# Designing a minibinder against a Xanthomonadaceae DUF6933 protein

The target is a DUF6933 domain-containing protein from Xanthomonadaceae, and the sequence used here may represent just one domain of it.

Target sequence: MANLIVTRAIAARARLKRDHLGEAQATDAPLGNWYVTFLPMAERNAFVYMSSRTQLSFLMLEGERLTAEKLFISLVRGISLVLELAGYPDHVRERVMNGYRAVAFARAADLSKLGVLTNCALDYEAFIEQDGGLNRCSLDQLVIDMNSRPAKKLGFSTPLEETAKALGVRPNKSFKPMPLRGTA

The site combines a helix face, the edge of a β-strand and the neighbouring loops. The binder is a 63-residue miniprotein that meets it with a helix and a small sheet.

Starting binder sequence: MSERERVFFENFEMLAEKLAELTEDTDEPAKLRSRYTAEGVDVELELSYEPAKLELEYREEYQ

Folding the sequences together gives this model.
Amino acid sequence: MANLIVTRAIAARARLKRDHLGEAQATDAPLGNWYVTFLPMAERNAFVYMSSRTQLSFLMLEGERLTAEKLFISLVRGISLVLELAGYPDHVRERVMNGYRAVAFARAADLSKLGVLTNCALDYEAFIEQDGGLNRCSLDQLVIDMNSRPAKKLGFSTPLEETAKALGVRPNKSFKPMPLRGTA
Amino acid sequence: MSERERVFFENFEMLAEKLAELTEDTDEPAKLRSRYTAEGVDVELELSYEPAKLELEYREEYQ
Repeated sequence: MANLIVTRAIAARARLKRDHLGEAQATDAPLGNWYVTFLPMAERNAFVYMSSRTQLSFLMLEGERLTAEKLFISLVRGISLVLELAGYPDHVRERVMNGYRAVAFARAADLSKLGVLTNCALDYEAFIEQDGGLNRCSLDQLVIDMNSRPAKKLGFSTPLEETAKALGVRPNKSFKPMPLRGTA
Repeated sequence: MSERERVFFENFEMLAEKLAELTEDTDEPAKLRSRYTAEGVDVELELSYEPAKLELEYREEYQ
């Protein structure tokens, strides 16, 4: 069973009782456990999800009211979306989503992983601001760009490359169907 | 996104919203079921809640 590891802010917003949250347990789910953190922004708040195994990440805009059920469906929806944007075939996406049919919520305790998650969320915000705000940003392209960046904690591999390795597939060499962002 | 995937997420979201209402003020286990047909496939979804745990059961039947 995959764990969805929540920050204190997420747990409070989703009404997850602290007494029910244990430590994250190891999982054999295809992309491991996932973290989720709150990202306050000027126009609309967001939640940033990150795989503990590959650092694959995505952003979901805040809706009306956050619940445990919403956190779960947003995880599954976001995984499906990011793999589709990366050009993964339907059968690979379905296999991955089958590994996320159940979640147990856990509290965040790994400070190194929390640091990576925090920087990831801040980078999403910075790129949105660089593009001129949410109304001018292509979120699909942003997610692909973020997951195509080398990461120190991955030995300067990218989340998309590590995800391809974890799933036993080759990285799509033409995985950028949208024009490159931020070209100077 | 395929039509089957779109209908799947519509039903999953409906179950999530309704289950959240049922569990808002309780720690008791609850579950809801939805059935639909998309592109000739009959699908049954069952979303189950326990404190700090959620499970989606997915069953297909081809026509």

The target's helix presents Phe72, Ile73 and Val76 among the charged Glu69, Lys70 and Arg77. The binder's first helix lies along this face, while its third strand pairs with the backbone of the target from Arg101 to Phe105.

Every structure and every conclusion about binding here comes from computational prediction, with nothing measured. Each candidate mutates the running best and is compared with it.

## The helix face and the paired strand

The first candidate, Ala20Leu, is predicted to be strongly deleterious. In the binder's helix, Ala20 rests against the target's Thr67 and Glu69. Leucine keeps only Thr67, and the binder's neighbouring Leu19 also loses Glu69. The larger side chain probably keeps this end of the helix from seating closely.

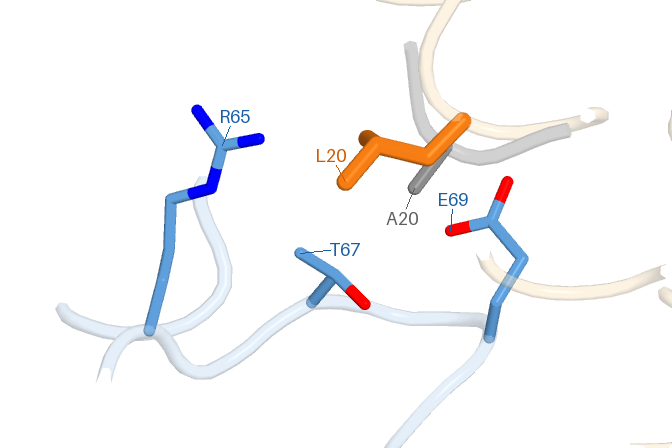
Ala20Leu beside the target's Arg65, Thr67 and Glu69, with the old side chain in gray, the new one in orange and target residues in blue. These views use one predicted model apiece and draw its polar contacts as dashes; the description keeps to bonds found in a majority of the models.

With Phe12Trp, Glu13Lys and Leu56Lys together, predicted affinity decreases sharply. No reliable binding position emerges, so only the old contacts can be read. The binder's Phe12 covers the target's Phe72, Ile73 and Val76, Glu13 forms salt bridges with Lys70 and Arg77, and Leu56 touches Phe72. Added bulk, a reversed charge and a charge beside an aromatic ring are all plausible causes, and they cannot be separated.

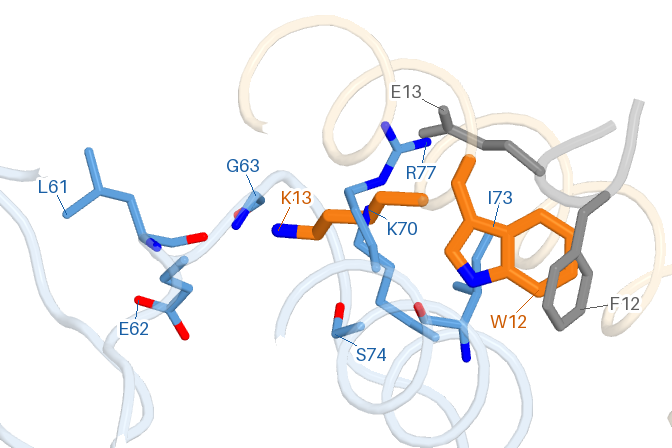
Phe12Trp and Glu13Lys, overlaid on the earlier design's pose, near the target's Lys70, Ile73 and Arg77.

Combining Phe9His, Leu54Met and Leu56Asp is predicted to destabilize the complex severely, and leaves the binder's placement uncertain. Originally, its Phe9 lies against the target's Val76, Arg77, Ser80 and Met97, while both leucines reach Phe72 from the third strand. Histidine and aspartate bring polarity to largely nonpolar contacts, which may explain the loss, though no single mutation can be blamed.

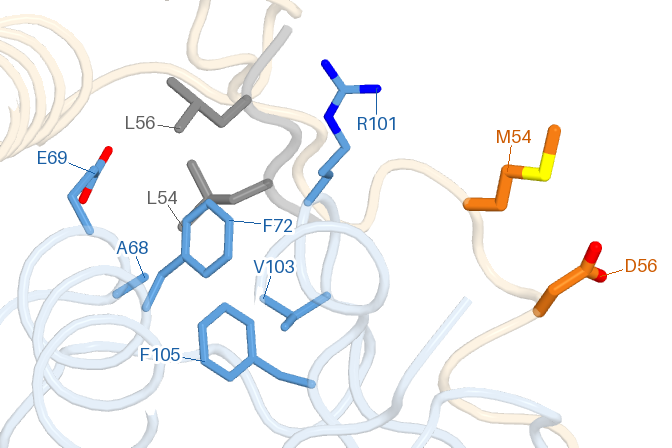
Leu54Met and Leu56Asp, overlaid on the earlier design's pose, with the target's Phe72, Arg101, Val103 and Phe105.

Tyr58Lys is predicted to strengthen binding and becomes the running best. On the third strand, both the old tyrosine and the new lysine lie against the target's Arg101. Lysine puts a positive charge close to another, so the contacts do not readily explain the gain. Its flexible chain may fit alongside the arginine better than a ring does.

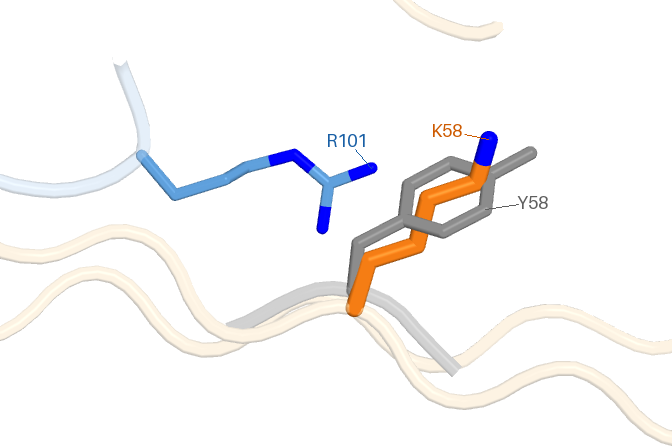
Tyr58Lys next to the target's Arg101.

The candidate carrying Phe9Tyr, Glu55Ile and Leu56Ile comes out far behind in the prediction. Tyrosine keeps the target's Val76 and Arg77 but loses Ser80 and Met97, and the binder's Glu5 loses its hydrogen bond to Ser80. The isoleucines preserve the strand's contacts with the target's Ala102, Phe72 and Arg101. The losses cluster around position 9, suggesting a poorly accommodated hydroxyl, but that mutation is not tested alone.

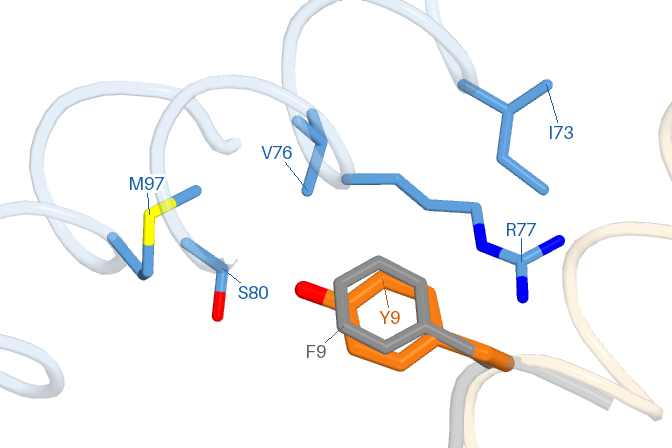
Phe9Tyr among the target's Ile73, Val76, Arg77, Ser80 and Met97.

## The charged residues around the patch

Ala20Tyr is predicted to weaken binding. Tyrosine retains alanine's contacts with the target's Thr67 and Glu69 and adds Arg65, while the binder's Glu17 gains a salt bridge to Lys70. These additions evidently do not pay off. Alanine seems to suit the position best, although size cannot be the whole explanation, since the smaller leucine fares worse than tyrosine.

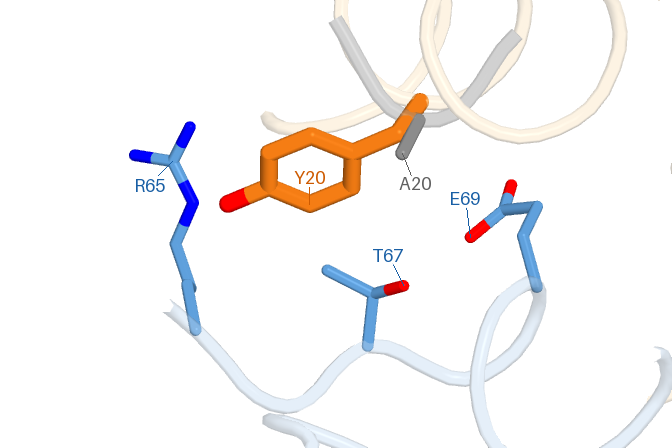
Ala20Tyr with the target's Arg65, Thr67 and Glu69.

Predicted affinity falls steeply with Glu13Val. Valine still touches the target's Ile73 but cannot form the glutamate's salt bridges to Lys70 and Arg77. This single mutation points to the charge pairing as a major contribution, though valine's low helix propensity may add to the cost.

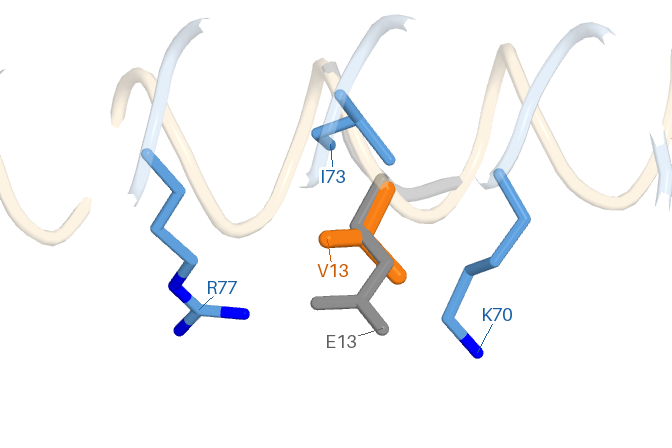
Glu13Val facing the target's Lys70, Ile73 and Arg77.

Lys58Phe comes out behind in the prediction. It removes the like-charge pairing with the target's Arg101, but the ring only grazes the residue that lysine lies against. Both aromatics now trail lysine, which suggests that a flexible fit matters more here than the repulsion.

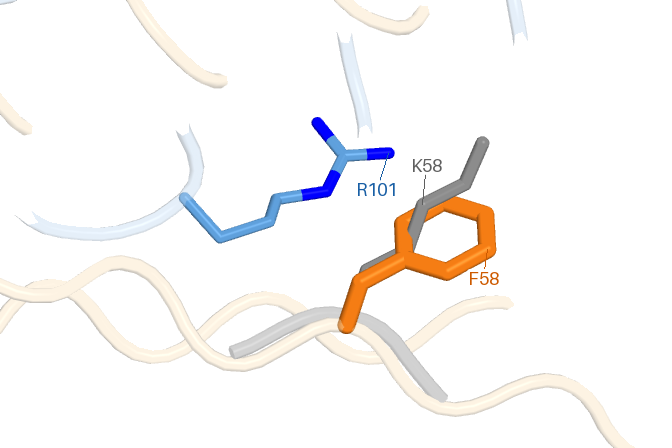
Lys58Phe beside the target's Arg101.

Glu24Asp is predicted to be neutral and is not kept. In the loop after the binder's helix, aspartate maintains the salt bridges to the target's Arg15 and Arg65, giving up only some packing against Arg65. Either acid appears able to reach these long side chains.

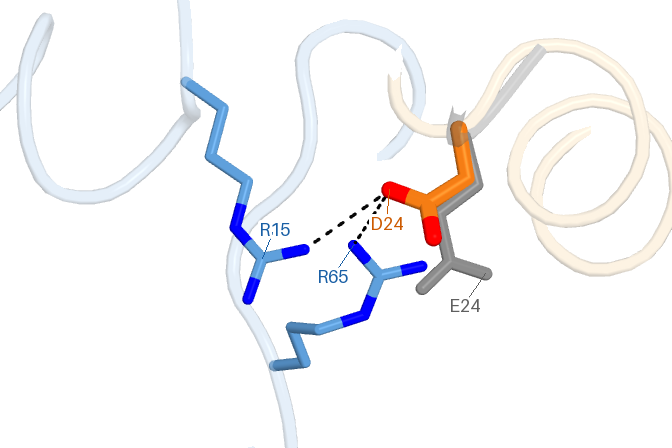
Glu24Asp with the target's Arg15 and Arg65.

## The hairpin and the surface around Glu69

Tyr49Asn is predicted to be highly destabilizing to the complex. Tyr49, on the binder's second strand, only brushes the target's Glu69, and asparagine only brushes Phe105, yet the whole binder shifts. Its N-terminal end gains contacts with the target's Asp90 and Glu94, while Ala20, Thr23 and Glu24 lose the target's Thr67, Glu69 and Arg15, respectively. Tyrosine's slight contact cannot account for this; asparagine may support the binder's own sheet poorly.

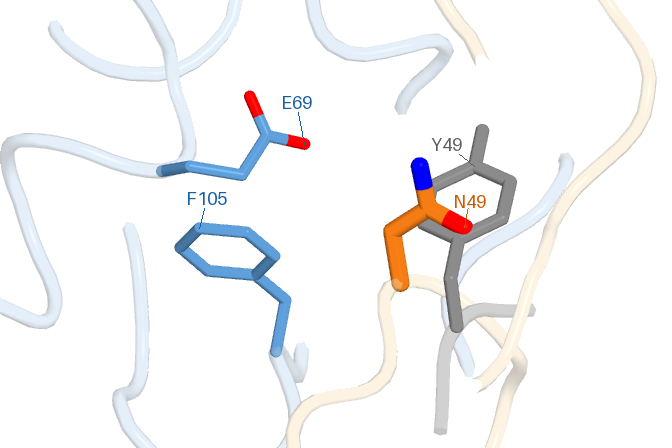
Tyr49Asn near the target's Glu69 and Phe105, with the old binder superposed on the new pose.

A large drop in predicted affinity follows Glu13Asp, Ala16Arg and Asp27Glu, and the model finds no dependable arrangement for the pair. Beforehand, the binder's Glu13 bridges the target's Lys70 and Arg77, Ala16 sits against Glu69, and Asp27 pairs with Lys17 and touches His20. A shorter acid might fall short, or arginine might crowd the space alanine occupies, but the cause remains open.

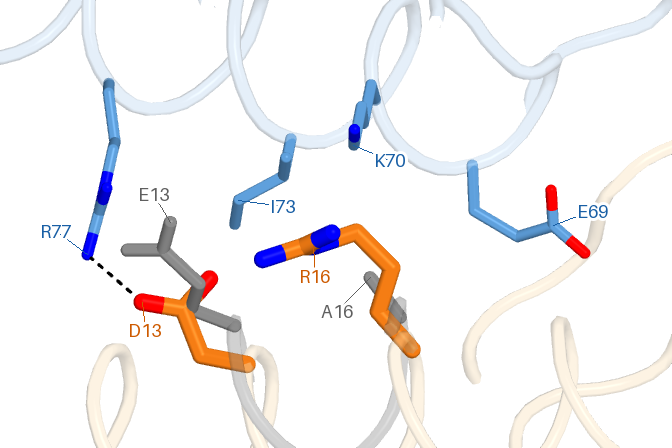
Ala16Arg and Glu13Asp with the target's Glu69, Lys70, Ile73 and Arg77.

Leu54Met, this time alone, is predicted to be deleterious. Methionine keeps leucine's contacts with the target's Ala68, Glu69, Phe72 and Phe105, and the backbone hydrogen bond to Val103. The binder's distant Glu24 loses its salt bridge to Arg15, but nothing local explains the result. A more flexible chain may simply fill this recess less firmly.

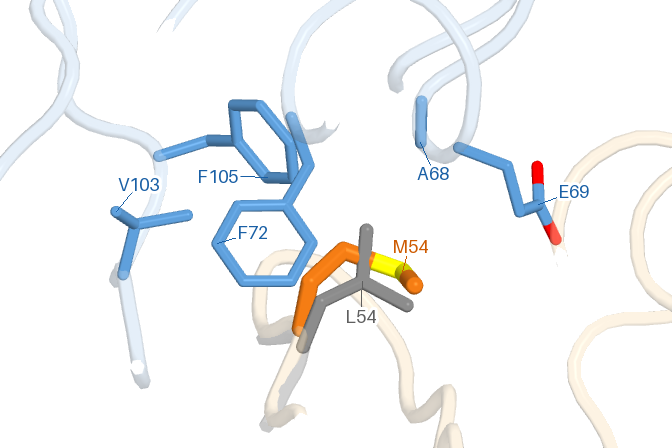
Leu54Met among the target's Ala68, Glu69, Phe72, Val103 and Phe105.

Together, Tyr49Lys, Ala52Gly and Glu55Val are predicted to be beneficial, and all three join Lys58 in the new running best. Lysine turns a marginal contact with the target's Glu69 into close packing and a salt bridge. Glycine gives up the target's His20 but keeps the backbone hydrogen bond to Phe105, and valine, which suits strands, still touches Ala102. The binder's Phe9 also gains Ile73, while its Thr23 loses a hydrogen bond to Glu69. The new salt bridge is an attractive explanation, but the credit belongs to the set.

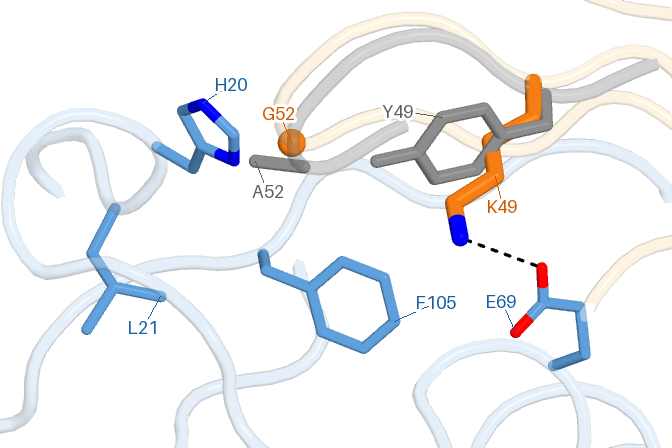
Ala52Gly and Tyr49Lys near the target's His20, Glu69 and Phe105.

Asp27Arg, Lys49His and Leu56Ser are jointly predicted to weaken binding greatly. The binder loses its salt bridges to the target's Lys17 and Glu69, and the new arginine and histidine make only glancing contacts. Serine still touches the target's Phe72 and adds a hydrogen bond to the backbone of Arg101. The binder shifts, however, and its Phe9 and Lys58 part from Met97 and Arg101. Lost charge pairing and a smaller side chain over Phe72 could both contribute.

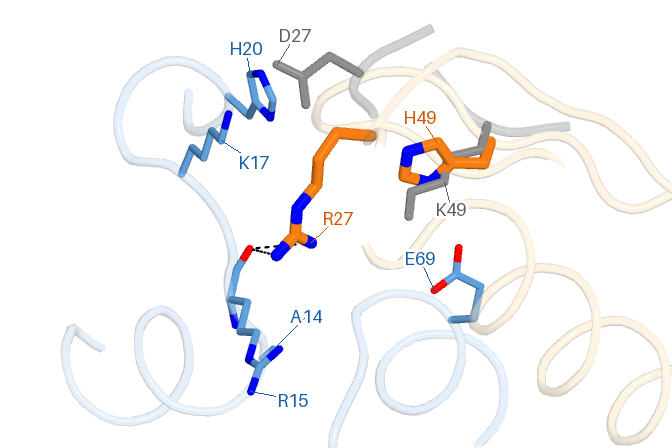
Asp27Arg and Lys49His with the target's Arg15, Lys17, His20 and Glu69.

## The start of the helix and the third strand

Glu5Ile leaves predicted affinity essentially unchanged and is not adopted. Glutamate's hydrogen bond to the target's Ser80 and salt bridge to Arg93 give way to a contact with Glu94. Meanwhile, the binder's Arg4 pairs with Glu94 and its Phe8 reaches the target's Met97, so gains may offset losses.

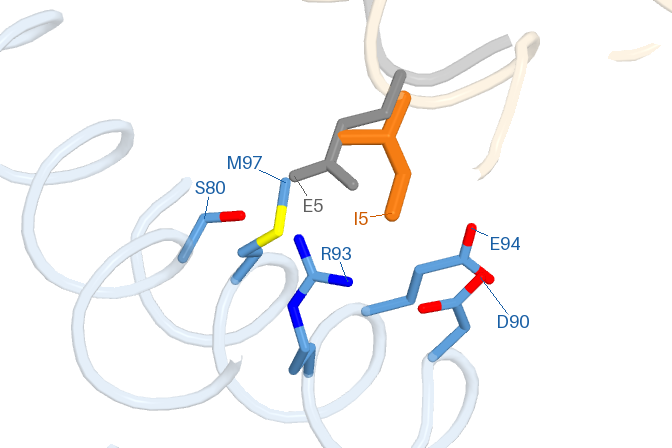
Glu5Ile near the target's Ser80, Arg93, Glu94 and Met97.

Leu54Phe comes out level in the prediction, and leucine stays. The ring touches the same target residues and preserves the backbone bond to Val103. The binder's Lys53 gains the target's Ala104, but its Phe9 loses Ile73, and its Ala16 and Leu19 lose Glu69. The recess seems to accept a ring at some cost to the helix's fit.

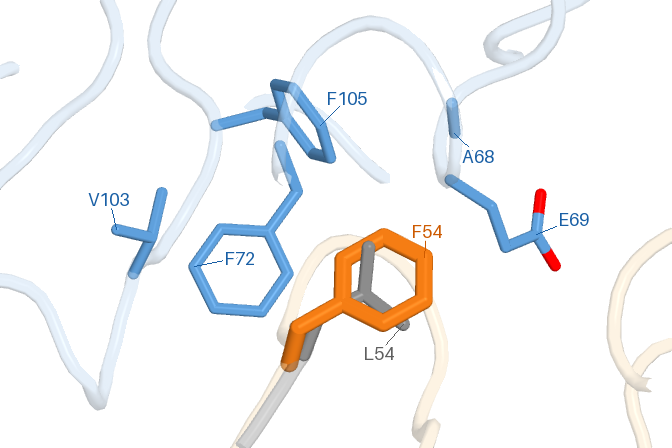
Leu54Phe among the target's Ala68, Glu69, Phe72, Val103 and Phe105.

Arg59Glu is predicted to be neutral and is not carried forward. Neither side chain at this third-strand position touches the target consistently, which probably explains why reversing the charge matters so little.

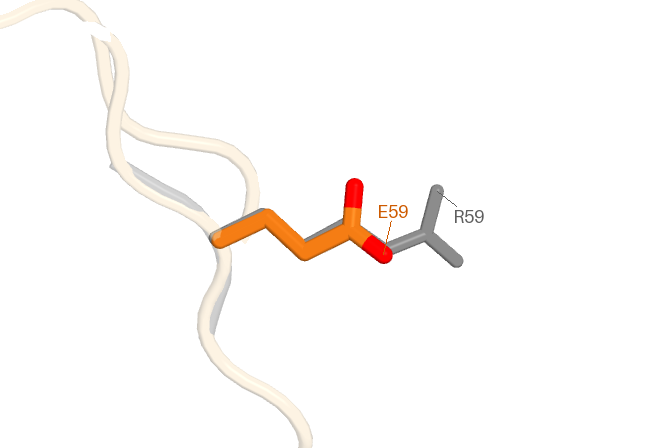
Arg59Glu, with no target residue close enough to be drawn.

## The assembled complex

The best design overall carries Tyr49Lys, Ala52Gly, Glu55Val and Tyr58Lys. It comes out far ahead of the starting binder in the prediction, with a confidently modelled interface.

Final binder sequence: MSERERVFFENFEMLAEKLAELTEDTDEPAKLRSRYTAEGVDVELELSKEPGKLVLEKREEYQ

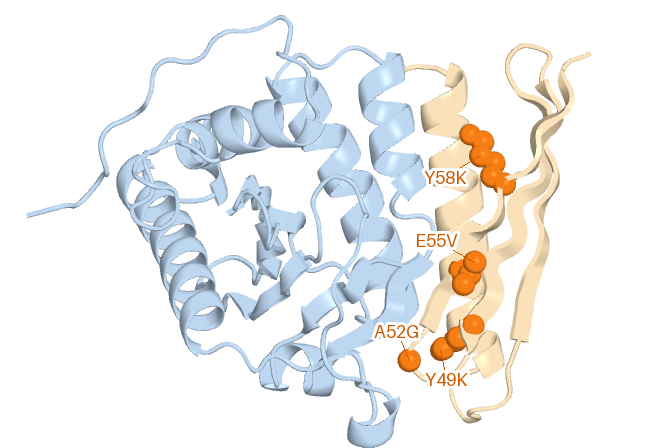
The whole final complex, with the target in pale blue, the binder in pale orange and the side chains that differ from the start as orange spheres.

## What the target wants

The predictions favor a nonpolar centre, with the binder's Phe9, Phe12, Leu47, Leu54 and Leu56 covering the target's Phe72, Ile73 and Val76. Position 54 accepts leucine or phenylalanine better than methionine. Every candidate altering 9, 12 or 56 falls far behind, though always with other mutations present. Backbone pairing from binder positions 52, 54 and 56 to the target's Phe105, Val103 and Arg101 runs alongside this patch.

Around it, the predictions favor complementary charges. The clearest case is the binder's Glu13 against the target's Lys70 and Arg77. The best design also places an acid at 24, where either length serves, against Arg15 and Arg65, and Asp27 against Lys17. Lys49 against the target's Glu69 is supported as a set with Gly52 and Val55. At binder position 58, lysine is preferred to aromatics despite the target's nearby Arg101.

The modelled results argue against bulk at binder position 20, losing the acid at 13 and asparagine at 49, and they suggest caution with polar residues at 9 and 56. Positions 5 and 59 appear to leave room for variation.